# Fitting a nanobody to an AraC/XylS-type helix-turn-helix domain

The nanobody covered a patch of helices and connecting loops on an HTH araC/xylS-type domain-containing protein from Actinomycetes. This surface mixed aromatic and aliphatic side chains with arginines and exposed backbone. All structures were computed, and each effect below comes from a computed assessment of the interface, not from a measurement.

Target sequence: MSIARHRQTRPDTAETSGAAELSASETAAEQAARLLTEAPERDWRLRDLAALVHLSVSQLGRVFAQRFGMPPMRYLAHVRARRLAELLVETDLPIGVAMSRVGWHSRGHAARQFTAIVGVSPSNYRRTAVDRTICSETNTRSSASPGSPATRPGAP

Starting nanobody: QVQLVESGGGLVQAGDSLRVSCAGSGFPFELMGMGWFRQAPGKEREFVASINIVDITNYADSVRGRFTISRDNAESMMYLQMNSLKPEDTAVYYCAAMFGIKGGRFRESDAQYWGQGTQVTVSS

The two are predicted to dock like this:
Amino acid sequence: MSIARHRQTRPDTAETSGAAELSASETAAEQAARLLTEAPERDWRLRDLAALVHLSVSQLGRVFAQRFGMPPMRYLAHVRARRLAELLVETDLPIGVAMSRVGWHSRGHAARQFTAIVGVSPSNYRRTAVDRTICSETNTRSSASPGSPATRPGAP
Amino acid sequence: QVQLVESGGGLVQAGDSLRVSCAGSGFPFELMGMGWFRQAPGKEREFVASINIVDITNYADSVRGRFTISRDNAESMMYLQMNSLKPEDTAVYYCAAMFGIKGGRFRESDAQYWGQGTQVTVSS
């Protein structure tokens, strides 16, 4: 459905529906987020994302942060982190290969971004997921002595 | 417009189980850190459980082992399964959300969005 460009009462701003301009602004931020979500592995440049949604870079940054609480490239890092976490659990890919699959080509940068977002390193995330599957009761079974070894006769 | 709507509260007996749900809309649900807080009459709101964007969970000591937080990103739902309920679990349970949870922590002051709450009452 195309919005017809009707003659505006002033220099051509919004057509008869002011909601169309507001909707286009909110739609642009949402469209940008959808683009990042659908193809996080793409080598996104902020200017290319802005062009795709018909905004300047500064306009995109403003409306995106207003809508999502973070800049577009930080949002992309969150998408990549979620996808990487899935790959680390669902596949046996080497960590660097998994990072490349989500669009991260510097291993050091990817590890820092993932850790900042997820709270643990990629390798620890994978290891913990395997341990949770195999050893979840092991963590609870590792309760050795009670918390009062000083009360045991001859205890260390 | 962001909305979080809780449901599933009710009156149950001590020892029973209950599942409360939180429906999210108006944002990409899968990129939110999510959590449950509760407020008993006359008390301050307290943390119950959280789950980050990669399903790392945290629990308050008072509920660990009895409650399980989970999420279904395809349905934009978060859940709290509450087992072995005790009268002290009686509270209004609130769903909360924020973009990104650094280090897996979810502090009350970090929440950007809140639901209206659902009442859970556990009778002895």

Numbering is sequential along each chain and follows no antibody scheme. Of the binder's three binding loops, CDR1 lay across the target from Arg67 and Phe68 to Tyr75, His78 and Arg82. CDR2 reached target Ile117, Val118, Val120 and Tyr125, while CDR3 met target Phe68 and Met70. Each mutant was made from and compared with the reference, meaning the best design up to that point.

## 1. Isoleucine 53 to alanine, glycine 104 to glutamate

This mutant was predicted to bind far worse than the starting design and was discarded. Binder Ile53 in CDR2 had rested against target His78 and Ile117, whereas Gly104 in CDR3 had no lasting partner. The mutant could not be placed reliably. Lost hydrophobic packing was a plausible cause, although the new charge could also have mattered.

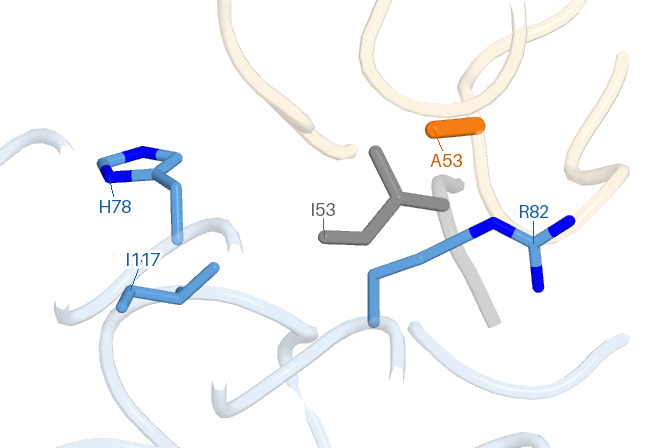
Isoleucine 53 to alanine, with the old side chain in gray, the new one in orange, and target His78, Arg82 and Ile117 in blue. Throughout, dashed lines are the polar contacts of just the one model drawn; the text follows the consensus of the predictions, so the two can differ.

## 2. Glutamate 30 to arginine, valine 54 to lysine

The predicted effect was strongly negative, so the reference stood. Binder Glu30 in CDR1 had touched target Arg82, and Val54 in CDR2 had nestled among target Ala85, Val118 and Tyr125. No convincing complex emerged, perhaps because one positive charge now faced an arginine and another entered a largely nonpolar site.

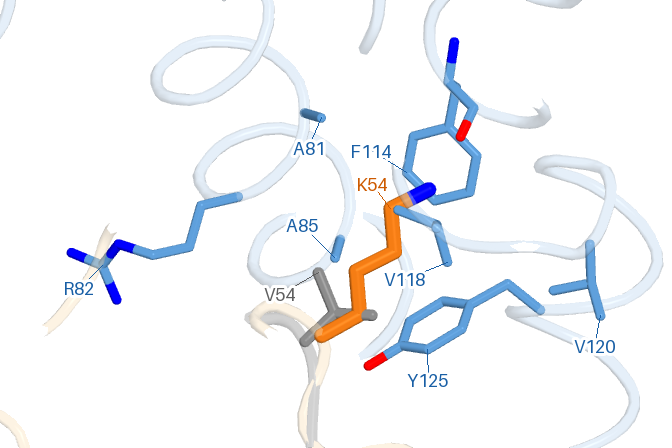
Valine 54 to lysine, overlaid on the reference pose near target Ala85, Val118 and Tyr125.

## 3. Proline 28 to isoleucine, isoleucine 101 to leucine

The pair was expected to give a weaker binder and was dropped. In CDR1, Pro28 had contacted target Phe68 and Tyr75, but Ile28 kept only Phe68. Nearby binder Gly26 lost its backbone hydrogen bond to target Arg67. CDR3 position 101 grazed target Ile117 before and after, suggesting that the harm arose in CDR1, despite a new contact between binder Lys102 and target Ala116.

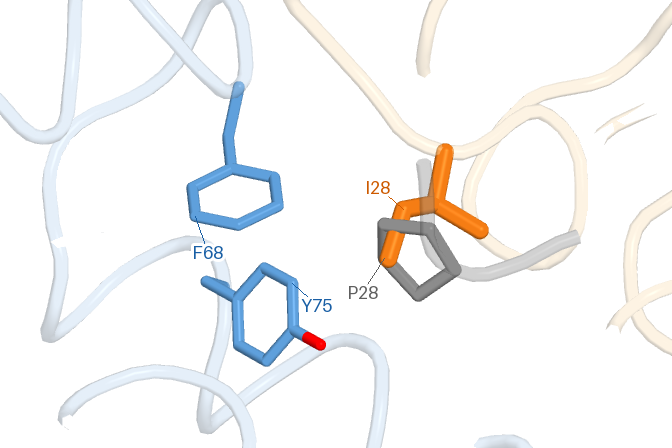
Proline 28 to isoleucine beside target Phe68 and Tyr75.

## 4. Proline 28 to isoleucine, valine 54 to methionine

Predicted binding was far worse, and neither mutation was kept. The old residues had engaged separate patches, target Phe68 and Tyr75 for Pro28, and target Ala85, Val118 and Tyr125 for Val54. The mutant had no dependable pose. Ile28 had been less damaging in mutant 3, so methionine may have been too long for valine's site.

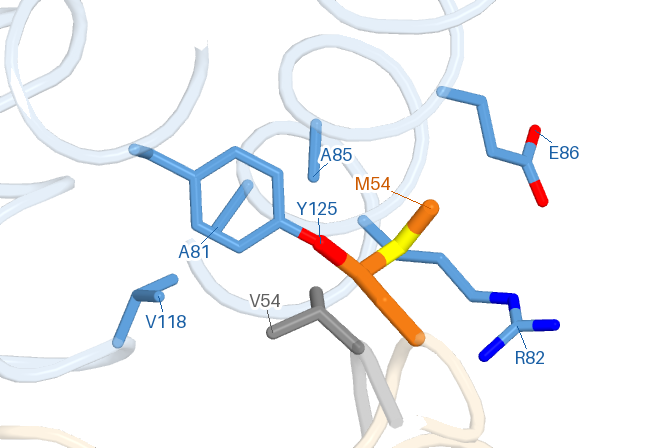
Valine 54 to methionine among target Arg82, Ala85, Val118 and Tyr125.

## 5. Isoleucine 101 to threonine, phenylalanine 106 to leucine

This mutant was predicted to bind better and became the reference. Both mutations lay in CDR3. Thr101 settled against target Ile117, which Ile101 had only brushed, while position 106 had no consistent target contact with either side chain. The smaller threonine may have allowed a closer approach, but an indirect effect of Leu106 on loop shape remained possible.

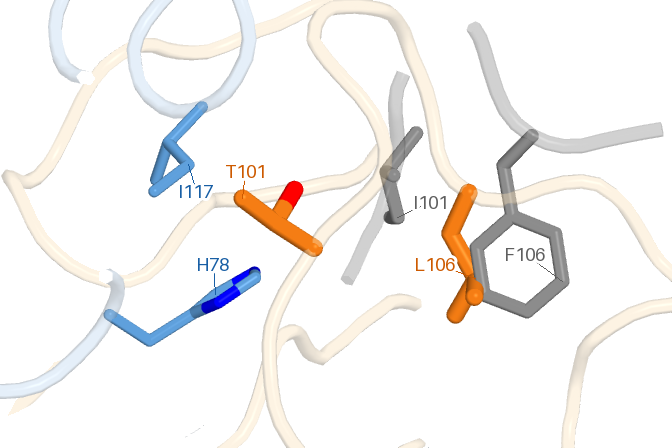
Isoleucine 101 to threonine and phenylalanine 106 to leucine, with target His78 and Ile117.

## 6. Proline 28 to alanine, glycine 100 to phenylalanine

The result was expected to be a much stronger binder, and both mutations were carried forward. In the previous reference, Pro28 had only skimmed target Tyr75. Ala28 packed against it and Phe68, and formed a backbone-to-backbone hydrogen bond with the latter. Unlike proline, alanine has a backbone NH to donate, which may explain the bond.

In CDR3, Gly100 had hardly reached target Met70 and His78, whereas Phe100 covered nonpolar target Ala116 and Ile117. Binder Leu31 and Tyr113 gained hydrogen bonds to target His78 and Gly69 respectively, and binder Met32 met target Met70, although some packing on target Arg82 and Ala85 disappeared. Neither mutation could be credited alone.

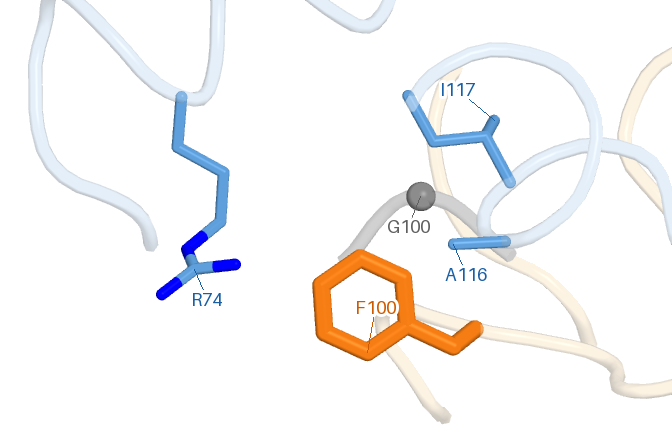
Glycine 100 to phenylalanine near target Arg74, Ala116 and Ile117, with the old binder overlaid on the new pose.

## 7. Leucine 31 to alanine, tyrosine 113 to asparagine

These mutations had a large negative predicted effect and were rejected. Leu31 in CDR1 had lain against target Tyr75 and His78, bonding to the histidine through its backbone. Tyr113 in CDR3 had hydrogen-bonded to the backbone of target Gly69. The mutant's placement was uncertain, possibly because the shorter side chains could not reach these partners.

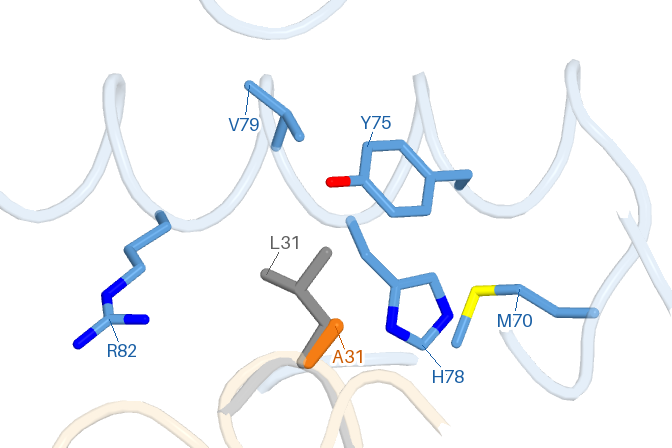
Leucine 31 to alanine, overlaid on the reference pose near target Tyr75, His78 and Val79.

## 8. Phenylalanine 27 to lysine, isoleucine 53 to threonine

A much weaker binder was expected, leaving the reference unchanged. Phe27 in CDR1 had lightly touched target Arg67, Phe68 and Gly69, while binder Ile53 had leaned on target Arg82 and Ile117. No reliable arrangement was found. Threonine offers less nonpolar surface, and lysine may have been repelled by Arg67 or unsettled its own loop.

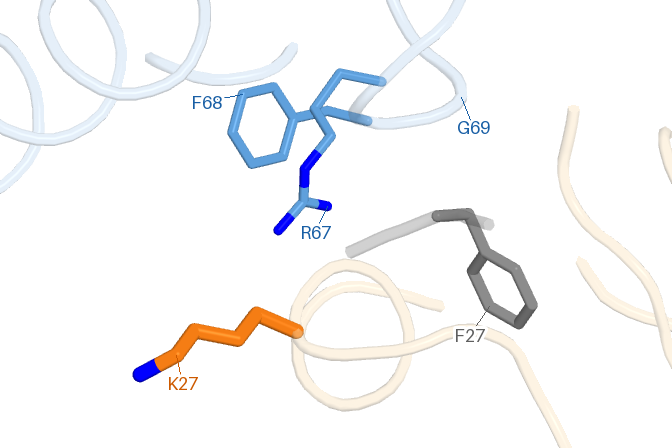
Phenylalanine 27 to lysine, overlaid on the reference pose beside target Arg67, Phe68 and Gly69.

## 9. Phenylalanine 27 to aspartate, phenylalanine 100 to leucine

This mutant was predicted to bind far worse and was set aside. Asp27 replaced glancing contacts with a salt bridge to target Arg67, but also approached the like-charged Glu30 of the target. Leu100 contacted target Met70, Arg74 and His78 instead of Ala116 and Ile117. The binder shifted, losing the backbone hydrogen bonds of its Ala28 and Leu31, and the salt bridge apparently could not compensate.

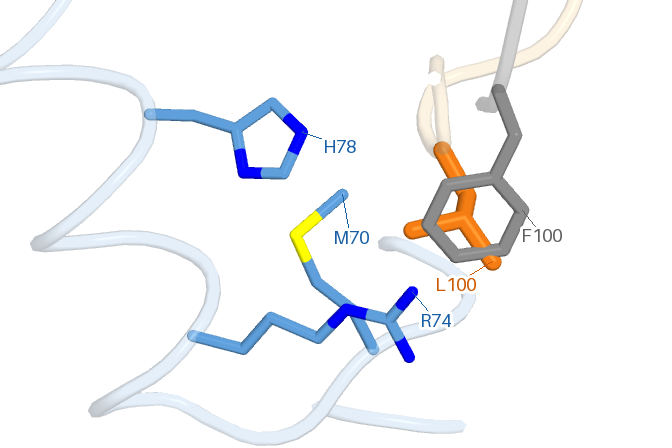
Phenylalanine 100 to leucine near target Met70, Arg74 and His78, with the old binder overlaid on the new pose.

## 10. Phenylalanine 99 to tyrosine, lysine 102 to phenylalanine

The predicted effect of this CDR3 pair was strongly negative, and it was not retained. Phe99 had sat against target Met70 and Arg74, whereas Tyr99 met Phe68 and Met70. Position 102 stayed peripheral, near target Ala116. The pose moved, breaking the same CDR1 hydrogen bonds and separating binder Met32 from target Met70. Accommodating tyrosine's hydroxyl may have driven the movement.

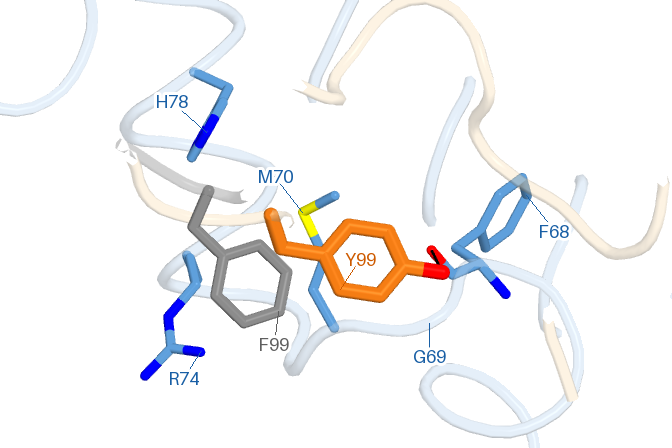
Phenylalanine 99 to tyrosine among target Phe68, Met70, Arg74 and His78.

## 11. Isoleucine 53 to arginine, isoleucine 56 to tryptophan

Binding was predicted to be far worse, so the reference stayed. In CDR2, Ile53 had contacted target Arg82 and Ile117, and Ile56 had contacted target Tyr125. The mutant lacked a trustworthy pose. Repulsion from Arg82 and crowding by tryptophan were both reasonable explanations.

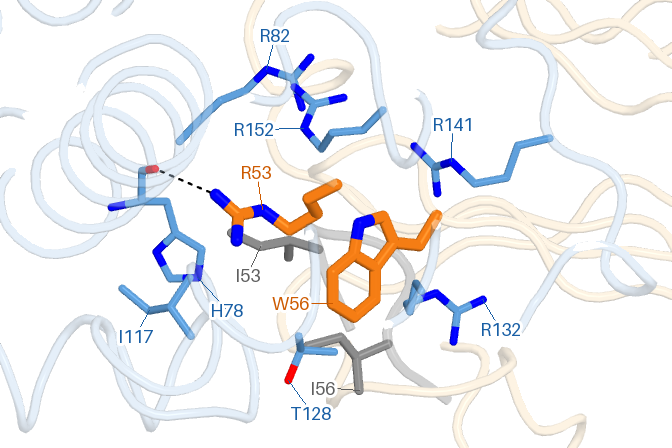
Isoleucine 53 to arginine and isoleucine 56 to tryptophan, with target residues including Arg82, Ile117, Thr128 and Arg132.

## 12. Glycine 26 to lysine, phenylalanine 100 to methionine

This mutant was expected to be a far weaker binder and went no further. Gly26 in CDR1 had skirted target Gln66 through Gly69, but Lys26 found no stable partner. Met100 left target Ala116 and Ile117 for Met70 and Arg74, and the displaced binder lost the backbone hydrogen bonds of its Ala28 and Leu31. The resemblance to mutant 9 suggested that the Phe100 ring helped to set the pose.

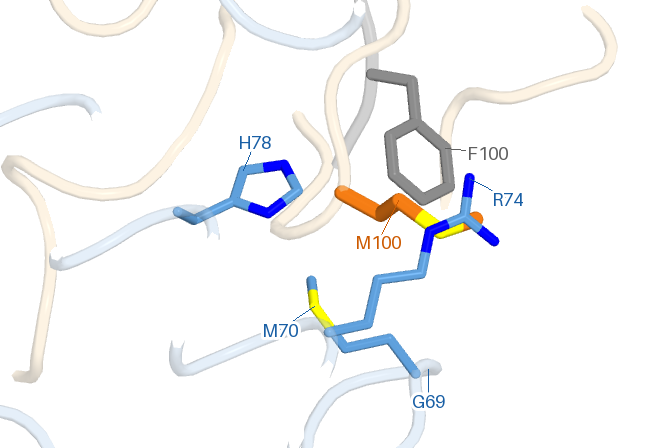
Phenylalanine 100 to methionine near target Met70, Arg74 and His78, with the old binder overlaid on the new pose.

## 13. Methionine 32 to phenylalanine, isoleucine 56 to leucine

The predicted effect was positive, making this mutant the new reference. Phe32 in CDR1 kept methionine's contact with target Met70 and added Gly69, whose lack of a side chain can let a flat ring approach closely. Binder Leu56 touched target Tyr125, as isoleucine had. The added contact pointed toward Phe32, though the mutations were not tested separately.

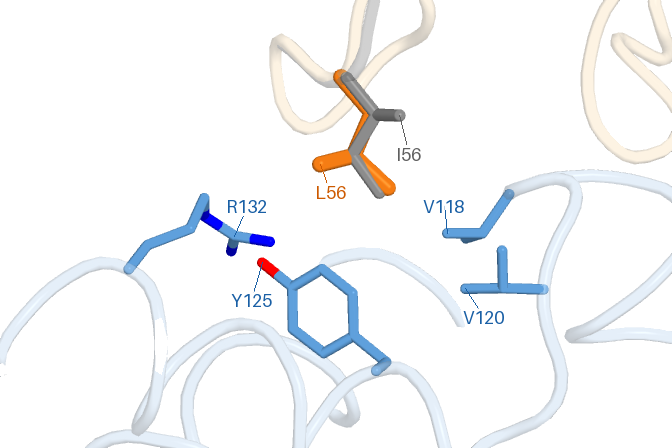
Isoleucine 56 to leucine beside target Val118, Val120, Tyr125 and Arg132.

## 14. Leucine 31 to methionine, isoleucine 53 to alanine

A far weaker binder was predicted, and the pair was discarded. Binder Leu31 had fitted against target Tyr75, His78 and Val79, and binder Ile53 against target Ile117. As with every earlier replacement of Ile53, no credible pose remained. That pattern implicated position 53 without clearing the more flexible Met31.

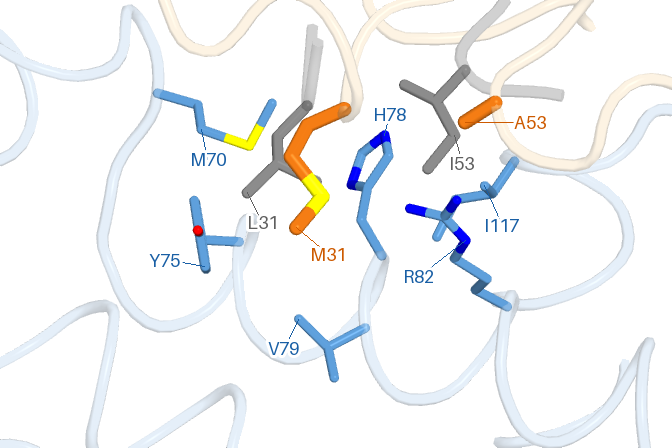
Leucine 31 to methionine and isoleucine 53 to alanine, with target Tyr75, His78, Val79 and Ile117.

## 15. Leucine 31 to lysine, leucine 56 to phenylalanine

This mutant was predicted to bind much worse and did not replace the reference. Lys31 kept the contact with target Tyr75 and the backbone hydrogen bond to His78, but lost leucine's packing on His78 and Val79. Phe56 extended from target Tyr125 to Val120 and Thr128, and new hydrogen bonds appeared elsewhere. The cost of placing a charge in a hydrophobic site may have outweighed these additions.

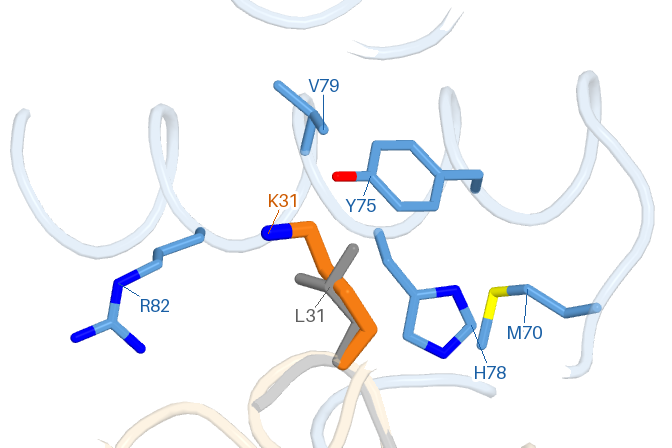
Leucine 31 to lysine near target Tyr75, His78, Val79 and Arg82.

## 16. Threonine 101 to glycine, glycine 103 to leucine

The predicted effect was roughly neutral, and the reference was retained. In CDR3, Thr101 had hydrogen-bonded to the backbones of target Ala116 and Ile117, and Gly101 reached both through its own backbone. Leu103 traded glycine's hydrogen bond with target Gly119 for packing. Binder Phe99 gained a backbone hydrogen bond to target His78, while Phe100 lost its packing on target Arg74 and Ile117. The gains and losses seemed to cancel.

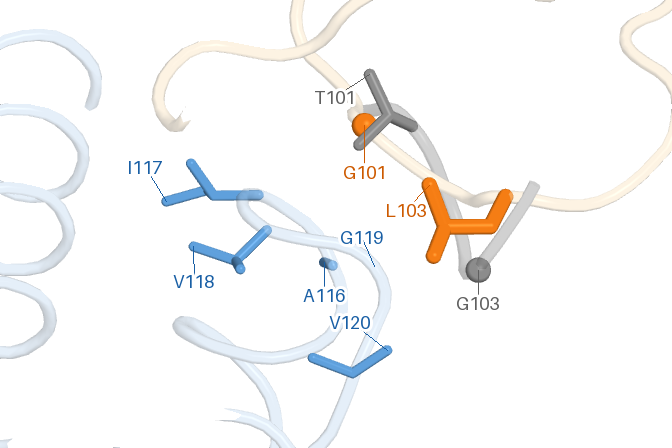
Threonine 101 to glycine and glycine 103 to leucine along target Ala116 through Val120.

## What this target wants from a binder

The best design was mutant 13, predicted to bind far better than the start. It carried Ala28, Phe32, Leu56, Phe100, Thr101 and Leu106.

Final nanobody: QVQLVESGGGLVQAGDSLRVSCAGSGFAFELFGMGWFRQAPGKEREFVASINIVDLTNYADSVRGRFTISRDNAESMMYLQMNSLKPEDTAVYYCAAMFFTKGGRLRESDAQYWGQGTQVTVSS

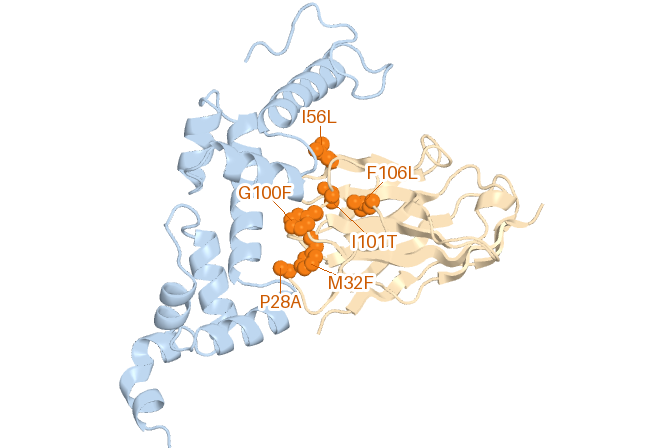
The final complex, with the target in pale blue, the binder in pale orange, and side chains that differ from the start as orange spheres.

The predictions favored closely fitted hydrophobic side chains supported by backbone hydrogen bonds, although paired mutations left each position's role an inference. In CDR1, that meant a small residue with a free NH at 28 beside target Phe68, leucine at 31 against target Tyr75, His78 and Val79, and a ring at 32 over target Gly69 and Met70. In CDR2, aliphatic Ile53, Val54 and Leu56 suited target Ile117, Val118 and Tyr125. In CDR3, phenylalanines at 99 and 100 spanned target Met70, Arg74, Ala116 and Ile117. Binder Asn52, Thr101, Gly103 and Tyr113 bonded to exposed target backbone, with some latitude at 101 and 103.

The predictions disfavored mutants with charges at 26, 27, 31, 53 or 54, smaller residues at 31 or 53, isoleucine at 28, methionine at 54, aromatic rings at 56, or replacements for either of those CDR3 phenylalanines. New contacts did not rescue mutants that shifted the pose and lost the CDR1 backbone hydrogen bonds.